# Minibinder against a Bacteroides Fic family protein

## The target and its site

The target is a Fic family protein from Bacteroides, modeled as an 81-residue stretch that may be only one domain of it. Many Fic proteins modify other proteins by attaching AMP to them.

Target sequence: MVEKEHLSTTQVENLIAVIGENTYSVTEMMEKLQLNNRRYFTKEYLKIAVTEGQVEPIYPESPNHPRQKYRLTDKGKGLLQ

The binder is a 72-residue minibinder built from three helices.

Starting binder sequence: MSEARRILRMLIRAIREAREGTASLKELERQKKRIKRLIKKHPIEPNFYIALMVNLEELEKAIKELKKKLAQ

Predicted complex (target, then binder):
């Protein structure tokens, strides 16, 4: 089973594609992706995309901001080109 | 998969043009119709299909907002 790397790449790529030119909360991203497990989404999608510099929070100084939302960085937008 | 990414790029460009006002409503409606046709025509990986439909909804919203702006 060598699908792990493909799943991680596909999941992050799908997140980037879903976000597009928009700014979404975690709840909105999960809803669009039809996911219901926040811990799984955070670990397998969002944290990877943020760590790789493809997605960024709009309140970077307040990681747990109650109105936190996310958008693509310039690097993340490049993956759509 | 490369066709699905091309469709996504068409969507992203159209959304940008609608929000920036750099394309006419006629052109945007034509692009939307073409994009919908392409999505139906090509087999698309299910998870990527979700992304296409999300962006299609955003394009529809952007066109609606442009219509409001032009009606003022």
């Amino acid at each position: 089973m060598v699908e792990k790397e493909h799943l991680s790449t596909t999941q992050v790529e799908n997140l980037i594609a879903v976000i597009g030119e928009n700014t979404y909360s975690v709840t909105e991203m999960m809803e669009k992706l039809q996911l219901n497990n926040r811990r799984y989404f955070t670990k397998e999608y969002l944290k990877i995309a943020v760590t790789e510099g493809q997605v960024e929070p709009i309140y970077p100084e307040s990681p747990n901001h109650p109105r936190q939302k996310y958008r693509l960085t310039d690097k993340g937008k490049g993956l759509l080109q | 998969m490369s066709e699905a990414r091309r469709i996504l790029r068409m969507l992203i460009r159209a959304i940008r043009e609608a929000r920036e006002g750099t394309a006419s409503l006629k052109e945007l409606e034509r692009q939307k119709k073409r994009i919908k046709r392409l999505i139906k025509k090509h087999p698309i990986e299910p998870n990527f299909y979700i992304a296409l439909m999300v962006n299609l909804e955003e394009l529809e919203k952007a066109i609606k907002e442009l219509k409001k702006k032009l009606a003022q």

The structures and binding effects described here were all inferred by computation; none was observed in an experiment.

In the starting model, binder helices 1 and 3 lay against the target. The site mixed greasy and charged features: target Ala17, Val18, Leu79 and Leu80 offered nonpolar surface, Glu21 a negative charge and Lys32 a positive one. Binder Leu8, Phe48 and Ala51 sat on Ala17, while binder Arg16 formed a salt bridge with target Glu21. Binder Arg5, Arg19 and Asn55 hydrogen-bonded to the target's backbone.

Each mutant below was built from the incumbent, the best design so far, and replaced it only if predicted to be better.

## Arg19 to histidine, Ala51 to glutamine

This mutant carried histidine in place of Arg19 and glutamine in place of Ala51. On helix 1, Arg19 had hydrogen-bonded to target Asn22 and to the backbone of Glu21. On helix 3, Ala51 had rested on target Ala17 and Val18.

Modeling suggested that, upon these edits, the binder lost affinity for the target, so the incumbent stayed. No reliable placement emerged for either new side chain. Glutamine is larger and more polar than alanine, which probably suited the nonpolar patch poorly.

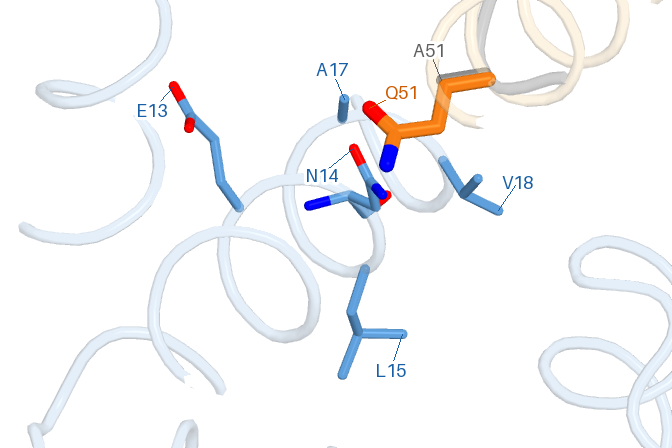
Glutamine (orange) in place of binder Ala51 (gray), with target residues Glu13, Asn14, Ala17 and Val18 in blue. In every panel, a dashed line is a polar contact in that particular model; only those that persist from model to model count as bonds in the text.

## Ile12 to phenylalanine, Ala51 to tyrosine

Next came phenylalanine in place of Ile12 and tyrosine in place of Ala51. Ile12, on helix 1, had packed against target Glu21 and Leu80; Ala51 had covered Ala17 and Val18.

Due to the two edits, the interaction was predicted to be undermined, and the incumbent was kept. The model was unsure where the mutant sat. Both replacements were bulkier aromatics, so crowding is a plausible cause, though the edits were not separated.

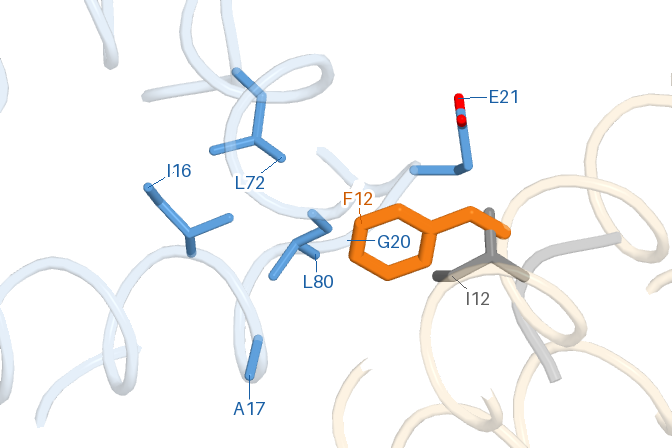
Phenylalanine in place of binder Ile12, near target Ala17, Glu21 and Leu80.

## Val54 to glutamine, Glu58 to lysine

Here helix 3 received glutamine in place of Val54 and lysine in place of Glu58. Val54 had lain against target Lys32. Glu58 had touched Asn22 and hydrogen-bonded to Tyr24.

Against the incumbent, this mutant likely lost on binding and was dropped. Its contacts could not be assigned with confidence. The lysine reversed the charge at position 58 on a side of the site that already held target Lys32, a likely handicap.

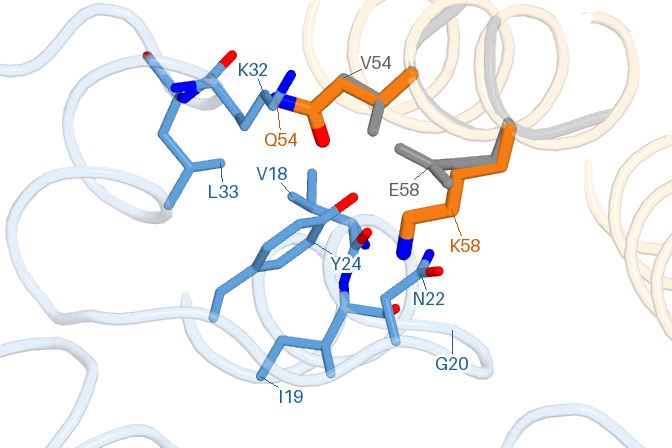
Glutamine in place of binder Val54 and lysine in place of Glu58, with target Asn22, Tyr24 and Lys32.

## Leu8 to isoleucine, Phe48 to methionine

Isoleucine in place of Leu8 and methionine in place of Phe48 altered two residues that had both packed on target Ala17, one from helix 1 and one from helix 3.

The pair of edits in the binder: likely a poorer binder than the incumbent, which therefore remained. The predicted pose was too uncertain to read new contacts from. Both replacements were still nonpolar, so lost greasiness does not explain the result; the missing aromatic ring at position 48 may have mattered.

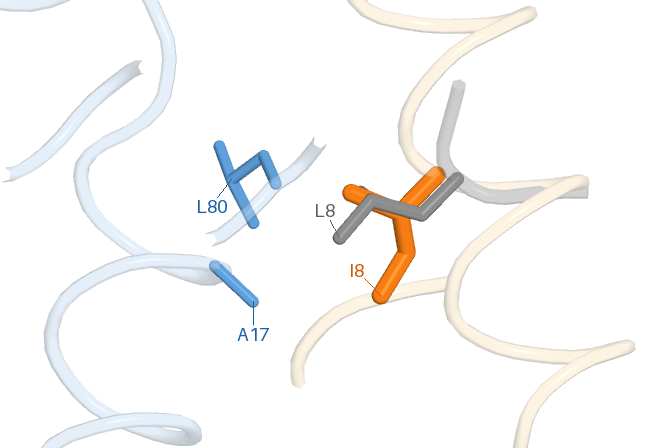
Isoleucine in place of binder Leu8, near target Ala17 and Leu80.

## Ile12 to leucine, Ile39 to methionine

This mutant had leucine in place of Ile12 and methionine in place of Ile39. Ile12 had packed on target Glu21 and Leu80. Ile39, on helix 2, had made no steady contact with the target.

In simulations of the complex, the mutant bound far more favorably than the incumbent. It became the new incumbent, with both edits carried forward. Leu12 now packed on target Gly20 and Glu21, Leu8 reached Leu80, and Arg9 hydrogen-bonded to the backbone of Leu80, while Glu58 gave up its hydrogen bond to Tyr24. Leucine is the same size as isoleucine but differently branched, which may have allowed the resettling. Met39 still touched nothing on the target, and its share is unknown.

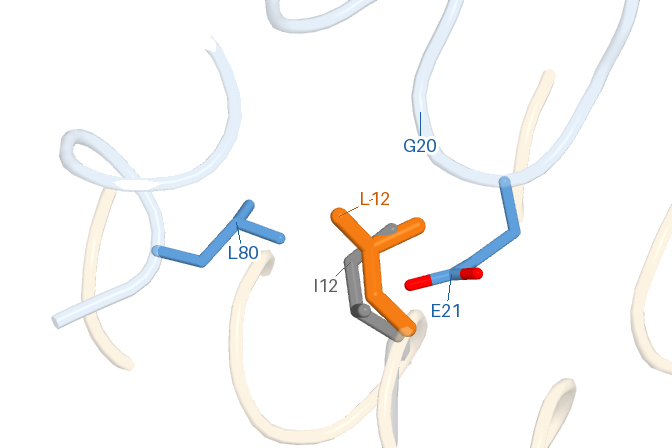
Leucine in place of binder Ile12, near target Gly20, Glu21 and Leu80.

## Arg16 to glutamate, Asn47 to glutamine

Glutamate in place of Arg16 was paired with glutamine in place of Asn47. Arg16 had formed the salt bridge with target Glu21; Asn47, at the start of helix 3, had only grazed target Asn14.

It was through these edits that the binder was modified, and its predicted affinity for the target fell steeply. The incumbent held. No dependable pose was found. The likely reason is charge: glutamate at position 16 would have faced target Glu21 with the same negative sign.

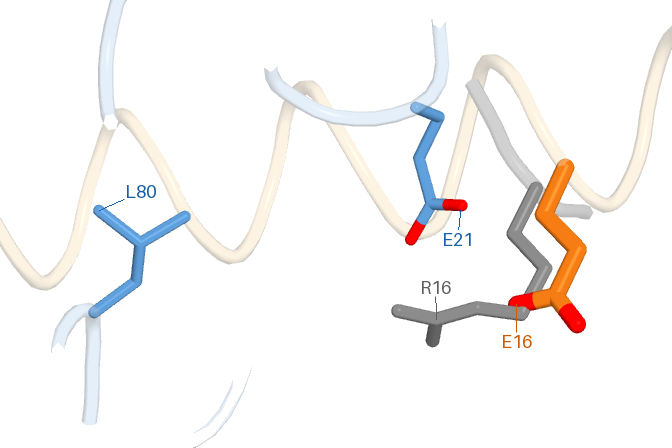
Glutamate in place of binder Arg16, with target Glu21 and Leu80.

## Arg5 to threonine, Val54 to tryptophan

The edits were threonine in place of Arg5 and tryptophan in place of Val54. Arg5 had made slight contact with target Leu79, and Val54 had packed on Lys32.

Modeling suggested that, upon these edits, the binder lost a great deal of affinity for the target, and the incumbent was retained. The interface could not be modeled with confidence. Threonine lacks arginine's length and charge, and tryptophan is far bulkier than valine; either change may have hurt.

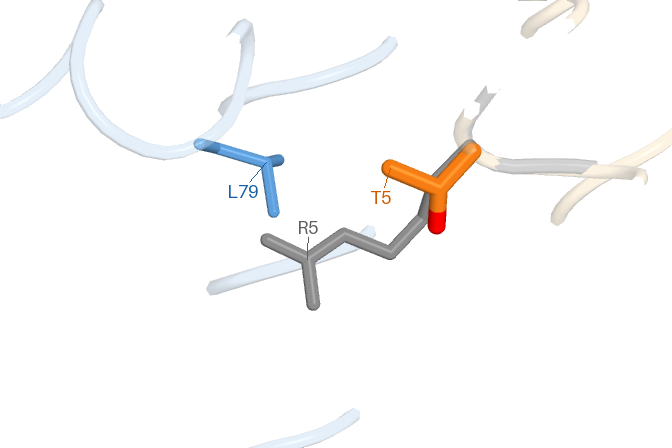
Threonine in place of binder Arg5, near target Leu79.

## Ile15 to tyrosine, Asn47 to glutamine

Tyrosine in place of Ile15 was combined with glutamine in place of Asn47. Ile15 had only brushed target Glu21, and Asn47 was still at the edge of Asn14.

Due to the edits, the interaction was predicted to be undermined, leaving the incumbent in place. Yet Tyr15 did find partners: it packed on target Glu21 and Asn22 and hydrogen-bonded to Asn22. Gln47 touched Asn14 as lightly as before. Elsewhere, Leu8 and Arg9 lost their contacts with Leu80, and Arg19 its hydrogen bond to Asn22. The new contacts probably did not repay those losses.

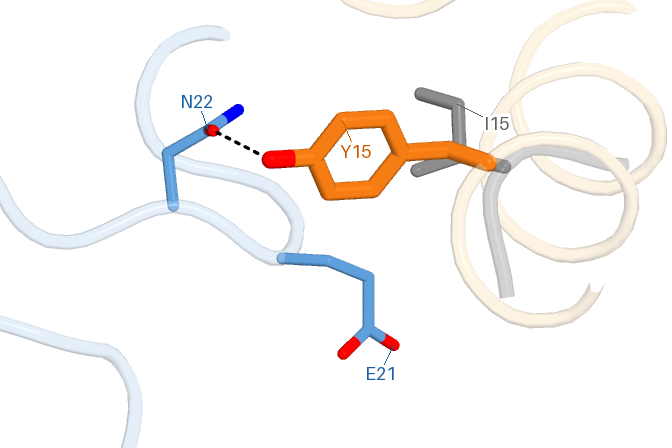
Tyrosine in place of binder Ile15, near target Glu21 and Asn22.

## Met1 to leucine, Phe48 to leucine

Leucine went in twice, in place of Met1 and in place of Phe48. Met1 had made no steady contact with the target, whereas Phe48 had packed on Ala17.

Against the incumbent, the mutant likely lost on binding, and it was not carried forward. Neither new leucine held a steady contact. Asn47 gained packing on target Asn14, but Leu8 and Arg9 let go of Leu80, and binder Lys61 came near target Lys32, which has the same charge. Leucine is smaller than phenylalanine and has no ring, which may be why the contact with Ala17 disappeared.

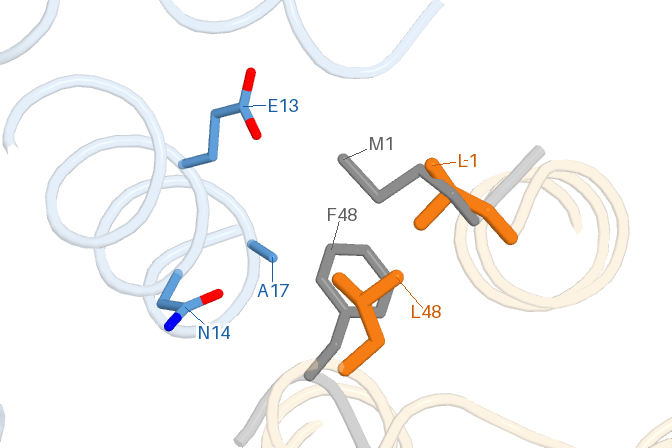
Leucine in place of binder Phe48 and Met1, with target Glu13, Asn14 and Ala17.

## Leu12 to glutamine, Asn55 to methionine

This mutant put glutamine in place of Leu12 and methionine in place of Asn55. Leu12 had packed on target Gly20 and Glu21; Asn55, on helix 3, had hydrogen-bonded to the backbone of Ala17.

The two edits in the binder: likely a far better binder than the incumbent. Both were kept, making this the new incumbent. The pose shifted. Gln12 now lay on target Leu80 and Met55 on Ala17, Glu3 packed on Leu7, and Arg9 hydrogen-bonded to the backbone of Gly78 and Leu79. Leu8 lost its contacts with Ala17 and Leu80. Nonpolar methionine plausibly suited Ala17, but the edits came together and neither can be credited alone.

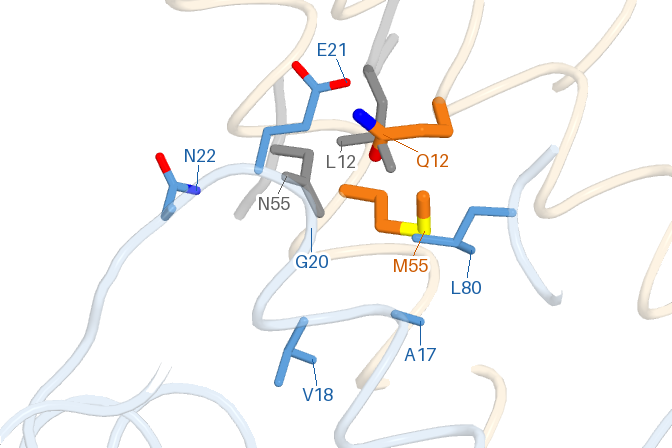
Glutamine in place of binder Leu12 and methionine in place of Asn55, near target Ala17, Gly20, Glu21 and Leu80.

## Asn47 to tyrosine, Val54 to phenylalanine

Two aromatics were tried on helix 3, tyrosine in place of Asn47 and phenylalanine in place of Val54. Asn47 had barely met target Asn14; Val54 had packed on Val18 and Lys32.

In simulations of the complex, this mutant bound far less favorably than the incumbent, which stood. The binder settled elsewhere, with Tyr47 on target Thr42, Lys47 and Val50, and Phe54 on Thr51. The added bulk may have been incompatible with the earlier pose.

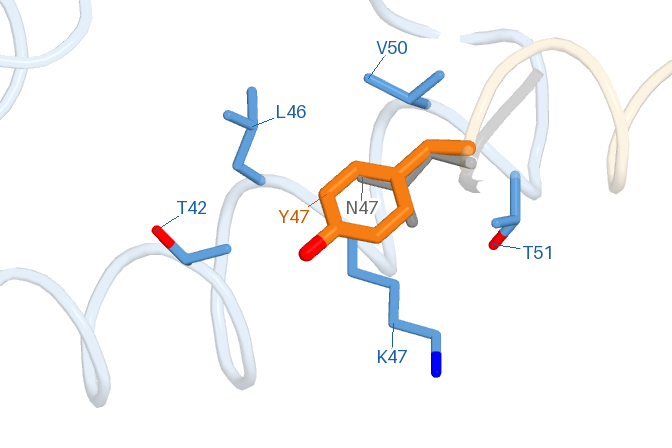
Tyrosine in place of binder Asn47, near target Thr42, Lys47, Val50 and Thr51, with the old binder laid onto the new pose.

## Glu3 to methionine, Arg16 to aspartate

Methionine in place of Glu3 and aspartate in place of Arg16 both fell on helix 1. Glu3 had packed on target Leu7, and Arg16 now made only marginal contact with Glu21.

It was through these edits that the binder was modified, and its affinity for the target was predicted to fall sharply. The incumbent was unchanged. The model gave no trustworthy pose. Aspartate would have placed a negative charge near target Glu21, a probable source of repulsion.

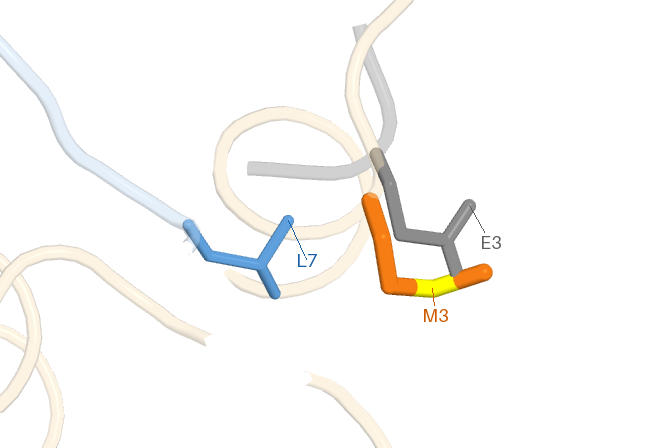
Methionine in place of binder Glu3, near target Leu7.

## Ala4 to threonine, Asn47 to threonine

Threonine was placed at two positions, in place of Ala4 and in place of Asn47. Ala4 had skimmed target Leu7, Ser8 and Thr9, and Asn47 had skimmed Asn14.

Modeling suggested that, upon these edits, the binder roughly retained its affinity for the target, so the incumbent was not replaced. Thr4 hydrogen-bonded to the backbone of target Ser8, and Thr47 bonded to Asn14 through both its backbone and its side chain. Binder Pro43 also packed on Glu5. Why these added contacts brought no predicted gain is not evident.

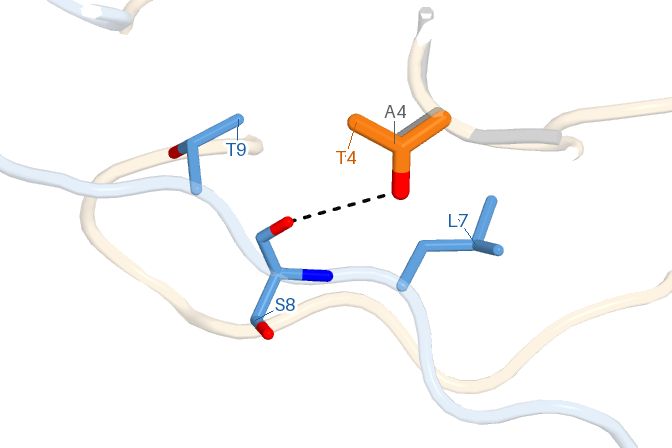
Threonine in place of binder Ala4, near target Leu7, Ser8 and Thr9.

## Glu3 to isoleucine, Phe48 to methionine

Isoleucine in place of Glu3 joined methionine in place of Phe48. Glu3 had packed on target Leu7. Since the pose shift, Phe48 had covered Leu7, Ser8 and Thr9.

Due to the edits, the interaction was predicted to be badly undermined, and the incumbent was kept. Neither new residue could be placed reliably. Methionine is nonpolar but not aromatic, so the loss of the ring may have contributed.

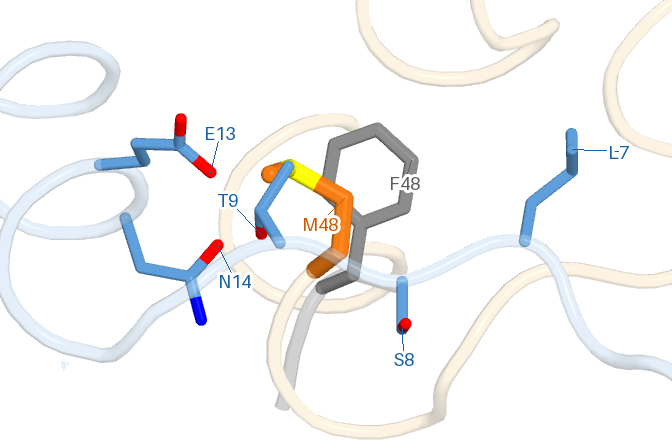
Methionine in place of binder Phe48, with target Leu7, Ser8 and Thr9.

## Ile44 to methionine, Glu58 to leucine

The edits were methionine in place of Ile44, in the loop before helix 3, and leucine in place of Glu58. Ile44 had packed on target Leu7, and Glu58 had formed a salt bridge with Lys32.

Against the incumbent, the mutant likely lost on binding by a wide margin and was set aside. No clear pose came out of the model. Leucine carries no charge and could not keep the salt bridge, which probably counted against it.

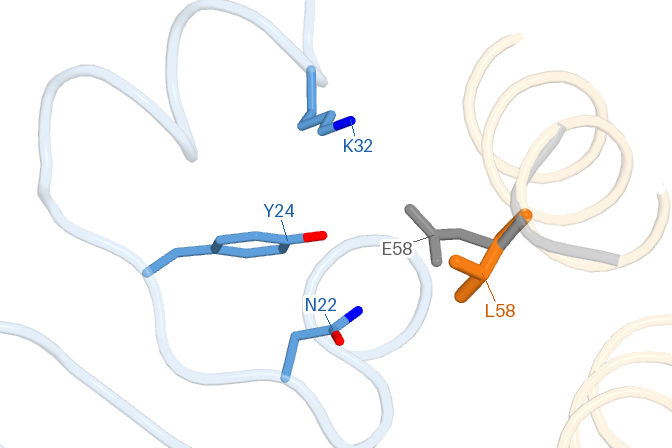
Leucine in place of binder Glu58, with target Asn22, Tyr24 and Lys32.

## Met39 to isoleucine, Met55 to asparagine

Both edits returned positions to their starting residues: isoleucine in place of Met39 and asparagine in place of Met55. Met39 had made no steady contact with the target; Met55 had packed on Ala17.

The paired edits in the binder: likely a much poorer binder than the incumbent, which stayed. The mutant's pose was not well defined. Polar asparagine probably could not replace methionine's nonpolar packing on Ala17, though the change at position 39 may also have played a part.

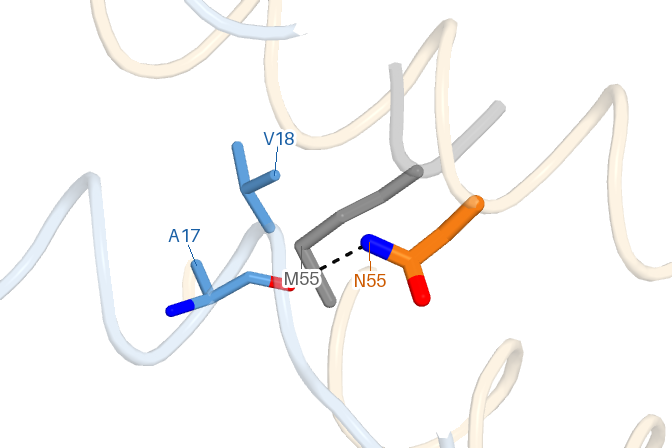
Asparagine in place of binder Met55, near target Ala17 and Val18.

## Ala51 to valine, Val54 to alanine

Valine in place of Ala51 and alanine in place of Val54 made one position larger and the other smaller. Ala51 had packed on target Asn14, and Val54 on Val18 and Lys32.

In simulations of the complex, this mutant bound far less favorably than the incumbent and was not adopted. Its contacts were left unresolved. Alanine offers less nonpolar surface than valine, and valine more bulk than alanine, so both positions may have been mismatched.

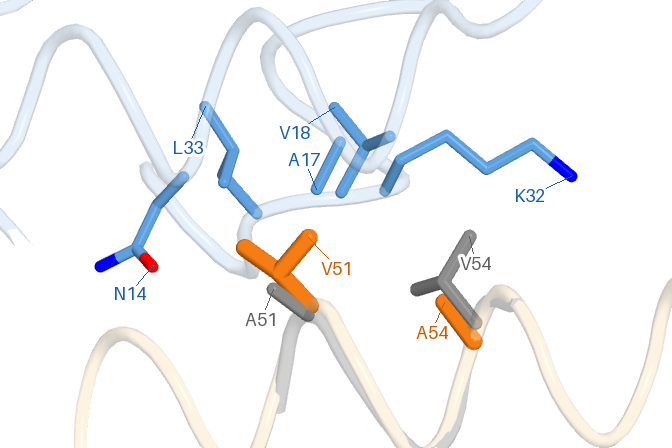
Valine in place of binder Ala51 and alanine in place of Val54, with target Asn14, Val18 and Lys32.

## Arg19 to tryptophan, Phe48 to leucine

Tryptophan in place of Arg19 was combined with leucine in place of Phe48. Arg19 had lightly touched target Glu21 and Asn22, and Phe48 had packed on Leu7, Ser8 and Thr9.

It was through these edits that the binder was modified, and its predicted affinity for the target fell heavily; the incumbent remained. The modeled interface was not reliable. Tryptophan lacks arginine's positive charge, and leucine lacks phenylalanine's ring, so either edit may have cost binding.

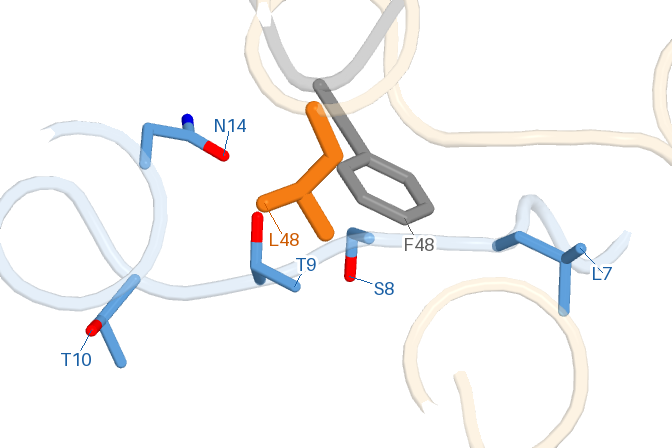
Leucine in place of binder Phe48, with target Leu7, Ser8, Thr9 and Asn14.

## The overall best design

The best design was the mutant that introduced Gln12 and Met55 while keeping the earlier Met39. It was predicted to bind far better than the starting binder, with a confidently modeled interface.

Final binder sequence: MSEARRILRMLQRAIREAREGTASLKELERQKKRIKRLMKKHPIEPNFYIALMVMLEELEKAIKELKKKLAQ

Arg5 formed a salt bridge with target Glu13, and Arg9 hydrogen-bonded to the backbone of Gly78, Leu79 and Gln81. Glu58 paired with Lys32. Phe48 covered Leu7, Ser8 and Thr9, while Pro43 and Glu45 made backbone hydrogen bonds to Leu7.

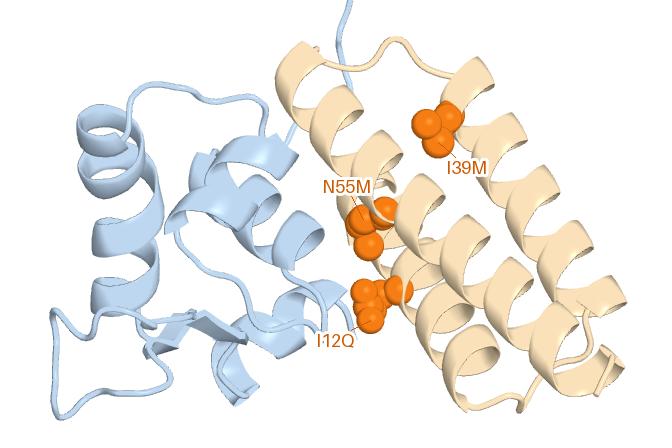
The whole final complex, with the target in pale blue, the binder in pale orange and the side chains that differ from the start as orange spheres.

## What this target wants from a binder

The predictions favor a binder whose helices 1 and 3 share the work. On helix 1, they favor positive charge at positions 5, 9 and 16, near target Glu13, the backbone around Leu79, and Glu21. Position 9 was never varied, so its case rests on contacts alone. Acidic residues at position 16 are best avoided: both versions tried were predicted to be far worse, though each had a companion edit. Arginine also looks safer than histidine or tryptophan at position 19, with the same caveat.

On helix 3, phenylalanine is favored at position 48, since every mutant with methionine or leucine there was predicted to be weaker. Position 51 appears to want small alanine; glutamine, tyrosine and valine all appeared in losing mutants. Position 54 seems to suit valine, with alanine, glutamine, phenylalanine and tryptophan all faring worse in combination. Position 58 favors glutamate, whose negative charge can meet target Lys32, over lysine or leucine.

Methionine at position 55 is favored for its nonpolar packing on target Ala17, and glutamine at position 12 came with it, so their separate values remain open. Position 12 accepted leucine and then glutamine, but not phenylalanine in the one pairing tried. Finally, extra contacts alone are a poor guide: tyrosine at position 15 and the two threonines gained hydrogen bonds without any predicted improvement.